# Reshaping a nanobody against a glutathione-dependent peroxiredoxin

The starting design is a nanobody (VHH) whose CDR3 lies across strands and loops of a glutathione-dependent peroxiredoxin from Gammaproteobacteria. Every structure and binding effect here is computed, and none is measured.

Target: MLSEGKSLPNADIFLMTDDGPAKKKSNEVFTNGKIVIFAVPGAFTPTCTNQHFPSFLKNYDQIISKGVEKVFCVTVNDPFVTQAWSSANDPDSKIHVVCDPKIDFTNKIDMAVDLSDFGLNVRSKRYAIIVENLNILKVLIEPNLPEAKVSNAEEVLKFL

Starting nanobody: EVQLLESGGGLVQPGGSLRLSCAASGRTDSIYAMGWFRQAPGKGREFVATIRLRSGRTYYGDSVKGRFTISRDNSKNTAYLQMNSLRAEDTAVYYCAADVIGFFGPIGASAYDYWGQGTQVTVSS

Modelled complex:
Amino acid sequence: MLSEGKSLPNADIFLMTDDGPAKKKSNEVFTNGKIVIFAVPGAFTPTCTNQHFPSFLKNYDQIISKGVEKVFCVTVNDPFVTQAWSSANDPDSKIHVVCDPKIDFTNKIDMAVDLSDFGLNVRSKRYAIIVENLNILKVLIEPNLPEAKVSNAEEVLKFL
Amino acid sequence: EVQLLESGGGLVQPGGSLRLSCAASGRTDSIYAMGWFRQAPGKGREFVATIRLRSGRTYYGDSVKGRFTISRDNSKNTAYLQMNSLRAEDTAVYYCAADVIGFFGPIGASAYDYWGQGTQVTVSS
């Protein structure tokens, strides 16, 4: 359950490396002091690509200036899809995309949504969280999945 | 835990050369890449070069391509930066950095988890 004051779970996740996909534990990745994690229902989808992810790119320097060490994007897409998406939209690799294709992390925080009737399978809800040493400090969850109104970088900055 | 120790900095004339070394110790088996960043007075940290320790693949910043060469010696857990044709604008503190997570294509400073204390390079006549 994604709640302020709770610790992030340790889940199986994947990332793309120069040697191809690599399985990692989320606690090995989400460990560096204060971090921002935002999640999107899918790479290449309109709101994710045109609004949510770009808000964090636009505000990246300001977020880092507030003491955030890393900004992560979580999605359930596989590492090949996310590598292509990140390369197209973030050529400087400012935002680190973490893949949850087993839905393990997303299930453990109760953020899964079944979009199979729309051809998308099980996906993540849209949210942003501020985390410090695995402890959840702030939770911003979109009530309407297609919108990025409360979980965008401008809103995250208000709590940094 | 990874500790990084830079060496080889100093004063050099324009057109000269220097070789920087970065020796890694501690949990060196966790390192995917070693890189160099630099910071001139009043400027932000600029990417210089990185090398993937397993594959040997290298990446360079635009301002140093063709002049600088990064290499590694895995048996010594050491990365090297050969700096040739040095210019006044290369004057900076050079930092070694290590990536222990392994994200693809990491030229940004945020991808690097451990940092050395830095070594000064000064290019002046």

Numbering runs sequentially along each chain, without an antibody scheme. In CDR3, F103 rests against target L15, V29, F72, H96 and V98, while F104 pairs its backbone with target M16. The nanobody's R52, R54 and D113 form salt bridges with target D18, D19 and K70, respectively, and its Y32 and I101 hydrogen-bond to target K24.

## CDR3 across the target's strands

The first mutant is G102R+I107Y, in CDR3. G102 only grazes target L15, M16 and T17, and I107 has no lasting contact. Here's what the pair does in the prediction: it lowers affinity sharply. No reliable binding mode emerges, perhaps because arginine cannot fit where glycine sat.

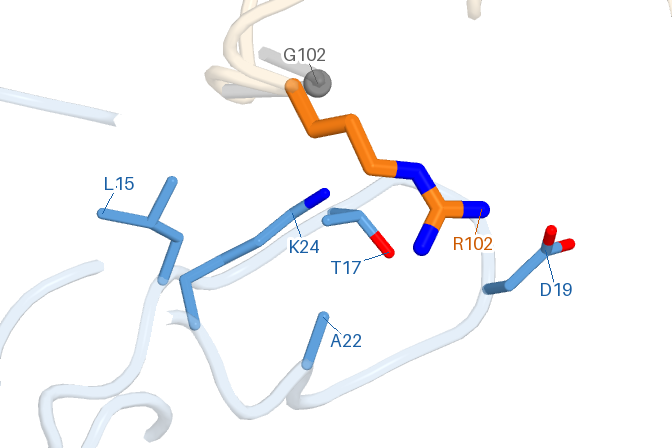
G102R near target L15, T17, D19, A22 and K24, with the old side chain gray, the new one orange and target residues blue. Throughout, dashed lines are the polar contacts of just the one model drawn; the description keeps to bonds found in a majority of the models.

In F104Y+A111Y, F104 covers target M16, T17, D18 and Q83, while A111 brushes target K70 and H96. This variant is predicted to gain affinity, and becomes the running best. Y104 keeps the old contacts. Y111 lies against target S93 and H96 and hydrogen-bonds to the backbone of S93 and I95. Those additions plausibly outweigh the contacts that the nanobody's F103 and S110 give up, though neither replacement is tested alone.

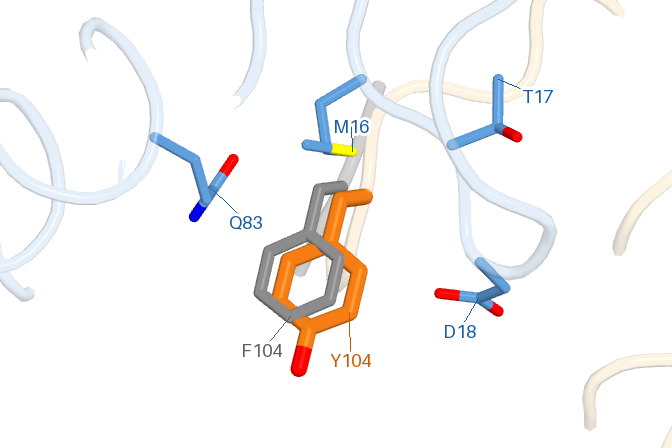
F104Y with target M16, T17, D18 and Q83.

Next comes F103N+S110A. F103 now touches target L15, V29 and H96, and S110 makes a backbone hydrogen bond with H96. The computed verdict is strongly detrimental, and the model cannot place the nanobody with confidence. A small polar amide is probably a poor substitute for a ring on this largely hydrophobic patch.

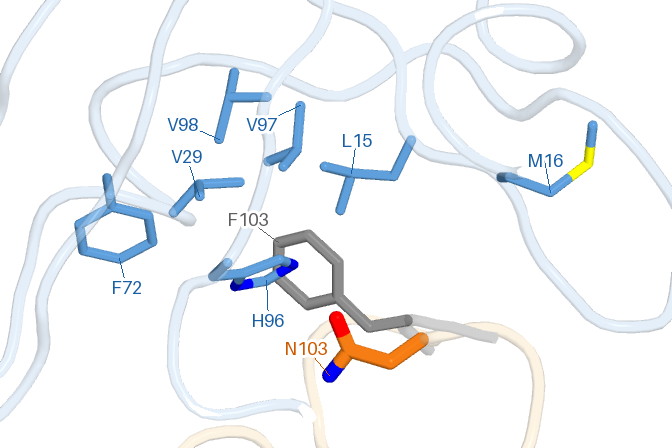
F103N among target L15, V29, F72, H96 and V98.

F103R+Y104R replaces both the ring on that patch and the ring over target M16 to D18. Here the expected effect is a steep fall in affinity, with no dependable pose. Two flexible, charged side chains likely cannot reproduce the rings' packing.

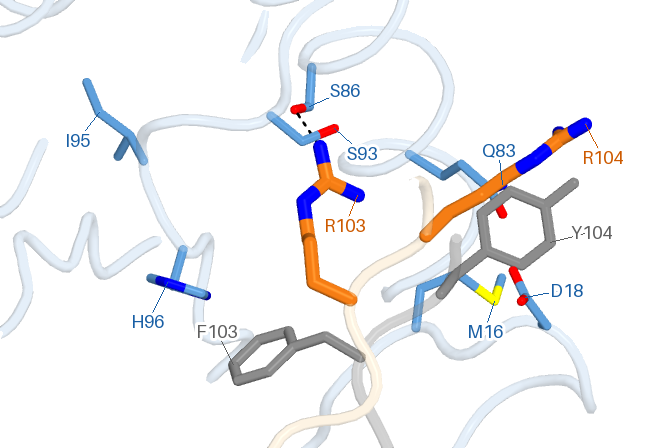
F103R+Y104R with target M16, D18, Q83, S86 and H96.

## CDR1, CDR2 and the surface from M16 to K24

Y32R+I107A changes the CDR1 tyrosine that hydrogen-bonds to target K24, along with I107, which still lacks a steady partner. The mutant is predicted to lose much affinity, and its placement is uncertain. Arginine beside the target's lysine could bring charge repulsion.

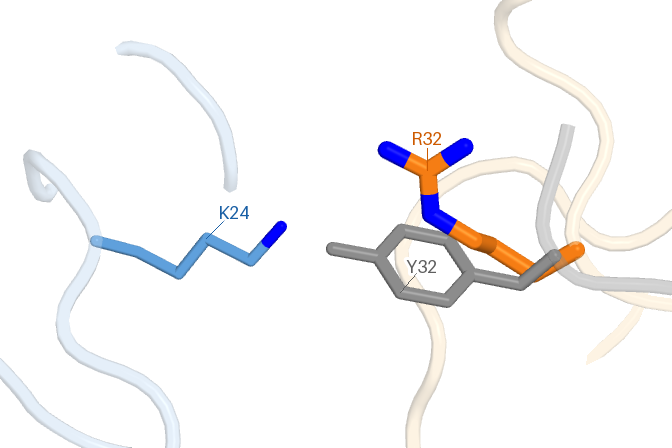
Y32R beside target K24.

R52G+G102S removes the CDR2 arginine that touches and salt-bridges target D18, and adds a side chain at G102, which skims target L15 to T17. The modelled verdict is heavily detrimental. With no trustworthy pose, the cause is open: lost contact at 52 or crowding at 102 could each contribute.

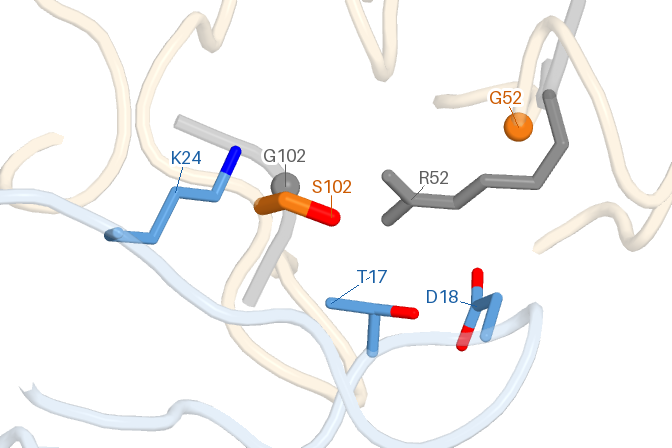
R52G+G102S near target T17, D18 and K24.

R52Y+Y104L replaces the same salt-bridging arginine and the tyrosine covering target M16 to D18 and Q83. Here's what the model makes of it: affinity rises, giving a new running best. Y52 leans on target D18 without a salt bridge. L104 loses Q83 but keeps the backbone bond to M16 and its other packing. Elsewhere, the nanobody's S55 gains a hydrogen bond to target D18, Y32 reaches T17, and F103 regains F72. A better overall fit may explain the gain, and neither the charge at 52 nor the ring at 104 appears essential.

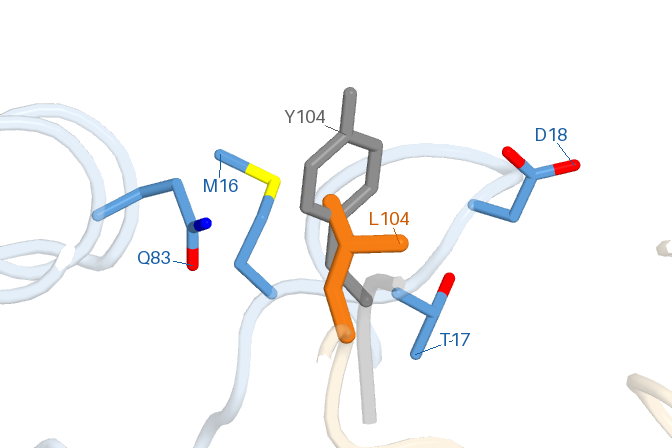
Y104L with target M16, T17, D18 and Q83.

## CDR2 and both sides of the CDR3 loop

In G102N+Y111G, G102 lightly contacts target L15 to D18, and Y111 touches S93 and H96 while bonding to the I95 backbone. This variant is expected to bind far more weakly. N102 meets target T17, but G111 only grazes H96, and the nanobody's F103 slips off V29 and V98. Losing the ring at 111, adding bulk at 102, or both may unseat the loop.

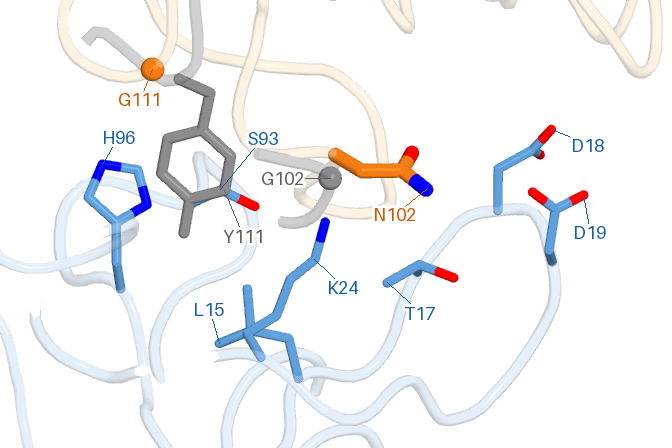
G102N+Y111G with target L15, T17, D18, S93 and H96.

R57V+V100I alters R57 in CDR2, which now salt-bridges target D18, and V100 in CDR3, which brushes target K24. The predicted verdict is detrimental. Neither new residue holds a contact, and the nanobody's R54 loses its salt bridge to target D19. This acidic loop seems to benefit from positive partners.

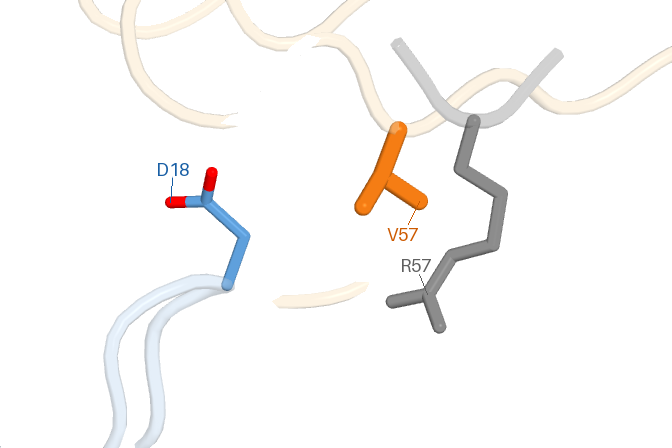
R57V near target D18.

F103V+G108R changes the ring spanning target L15, V29, F72, H96 and V98, plus a CDR3 glycine just within reach of target D92 and S93. Here's the computed effect: a large drop in affinity, with no convincing pose. Valine is hydrophobic but probably too short for the patch, and arginine may crowd the loop.

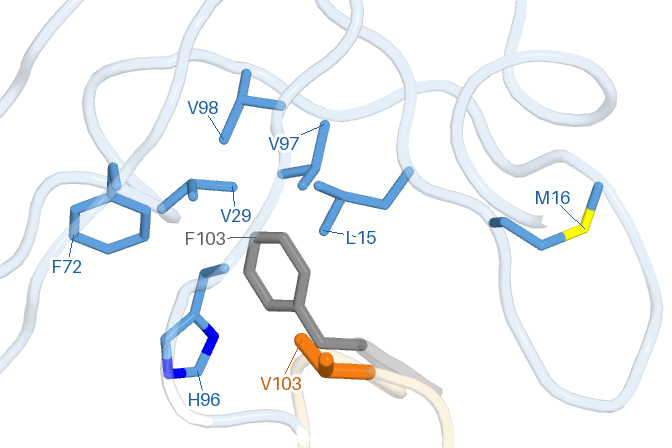
F103V among target L15, V29, F72, H96 and V98.

In S55R+L104P, S55 hydrogen-bonds to target D18, and L104 pairs its backbone with target M16. The mutant is predicted to lose a great deal of affinity. R55 only skims D18 and D19 despite its complementary charge, and P104 retains faint contact with target M16 and S93. Proline has no backbone NH and restricts the chain, which likely explains the lost pairing.

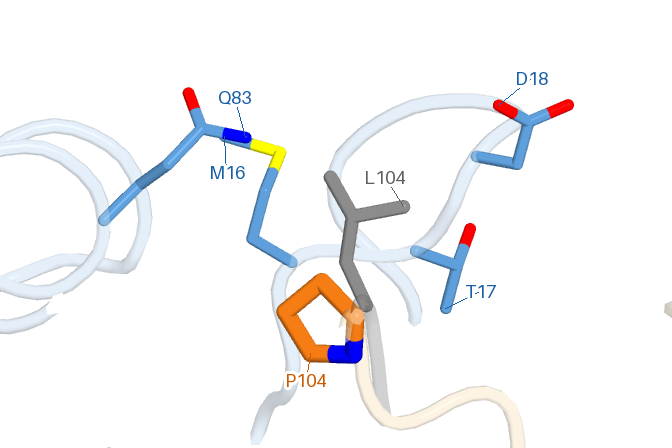
L104P with target M16, T17, D18 and Q83.

Y52D+F103W replaces the tyrosine against target D18 and the phenylalanine on the hydrophobic patch. The modelled verdict is unfavorable. W103 keeps target L15, V29, F72 and H96 but misses V98. D52 sets a negative charge beside target D18, so repulsion may account for some of the loss.

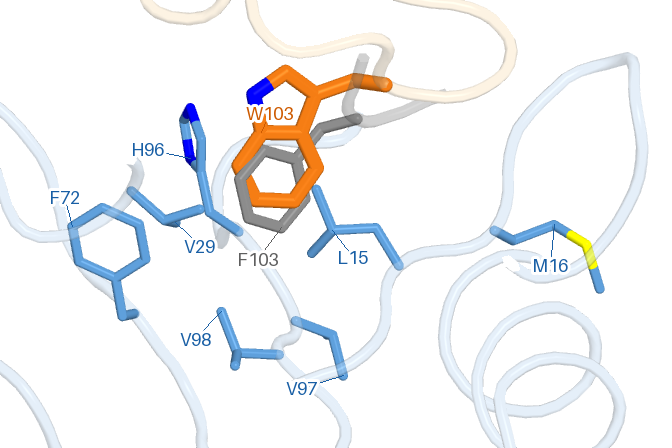
F103W among target L15, V29, F72, H96 and V98.

## The D92 to H96 stretch and the neighboring patch

In I107T+Y111F, I107 now rests against target D92, while Y111 touches S93 and H96 and bonds to the I95 backbone. Here's what this pair is predicted to do: raise affinity, making it the running best. T107 hydrogen-bonds to target S93 and the D92 backbone. F111 gives up its hydrogen bond but lies along target S93, K94, I95 and H96. A small hydroxyl seems to suit this polar loop, and broader ring contact may repay the lost bond.

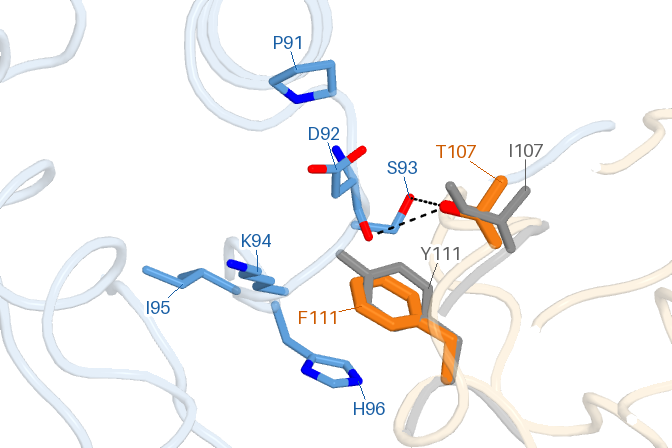
I107T+Y111F along target P91 to H96.

Y52D+F103I again changes the residues facing target D18 and the hydrophobic patch. This variant is expected to lose affinity heavily, and no credible complex results. Aspartate may repel D18, while branched isoleucine probably covers the patch less well than a flat ring.

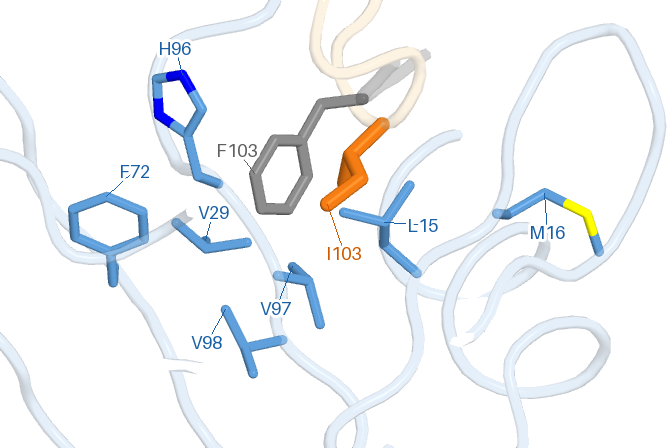
F103I, laid onto the earlier design's pose, among target L15, V29, F72, H96 and V98.

F103R+L104F replaces the ring on the patch and the leucine touching target M16 to D18 and, once more, Q83. The computed verdict is strongly detrimental. R103 hydrogen-bonds to target Q83, S86 and the V97 backbone, but abandons V29, F72 and V98. F104 keeps the backbone bond to M16. The new polar contacts apparently cannot repay the lost hydrophobic ones.

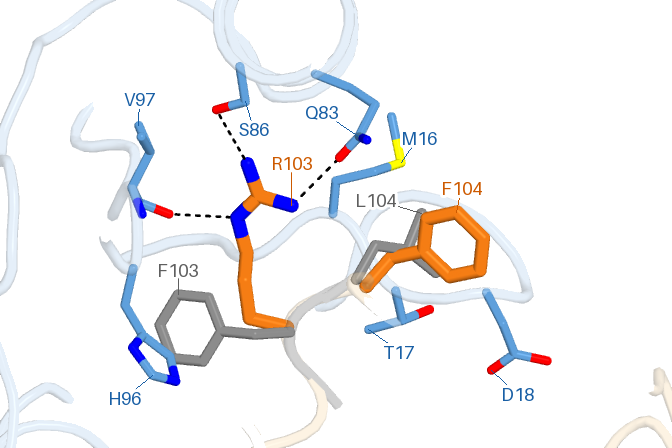
F103R+L104F with target M16, T17, D18, Q83, S86, H96 and V97.

F103G+G108S strips the ring from the patch and enlarges the glycine that grazes target D92 and S93. Here the prediction is a severe loss of affinity. S108 touches S93 and bonds to the D92 backbone, but G103 merely brushes target M16, and the nanobody's L104 loses its backbone bond there. This suggests that the ring also holds its neighbor in place.

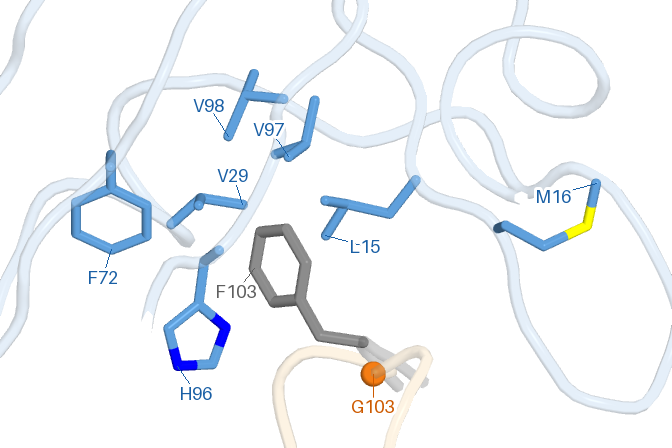
F103G among target L15, V29, F72, H96 and V98.

## What this target wants

The best design overall carries R52Y+F104L+I107T+A111F relative to the start. It is predicted to bind far better, with a confidently modelled interface.

Final nanobody: EVQLLESGGGLVQPGGSLRLSCAASGRTDSIYAMGWFRQAPGKGREFVATIYLRSGRTYYGDSVKGRFTISRDNSKNTAYLQMNSLRAEDTAVYYCAADVIGFLGPTGASFYDYWGQGTQVTVSS

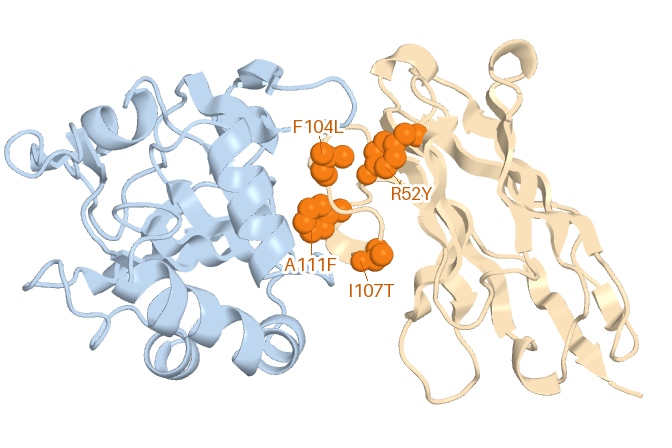
The final complex, with the target pale blue, the nanobody pale orange and side chains that differ from the start as orange spheres.

The predictions favor phenylalanine at nanobody position 103, covering target L15, V29, F72, H96 and V98. Beside it, 104 should keep its backbone bond to target M16, with leucine as the retained side chain. Along target D92 to H96, they favor a small hydrogen-bonding residue at 107 and an aromatic ring at 111.

Around the target's acidic D18 and D19, the favored nanobody offers Y52 for packing, S55 for hydrogen bonding, and R54 and R57 for salt bridges. Its Y32 and I101 bond to target K24, and its D113 pairs with K70.

The predictions discourage replacing F103 or G102, and putting proline at 104, aspartate at 52 or arginine at 32. Because every mutant changes two residues, these preferences are inferences from pairs.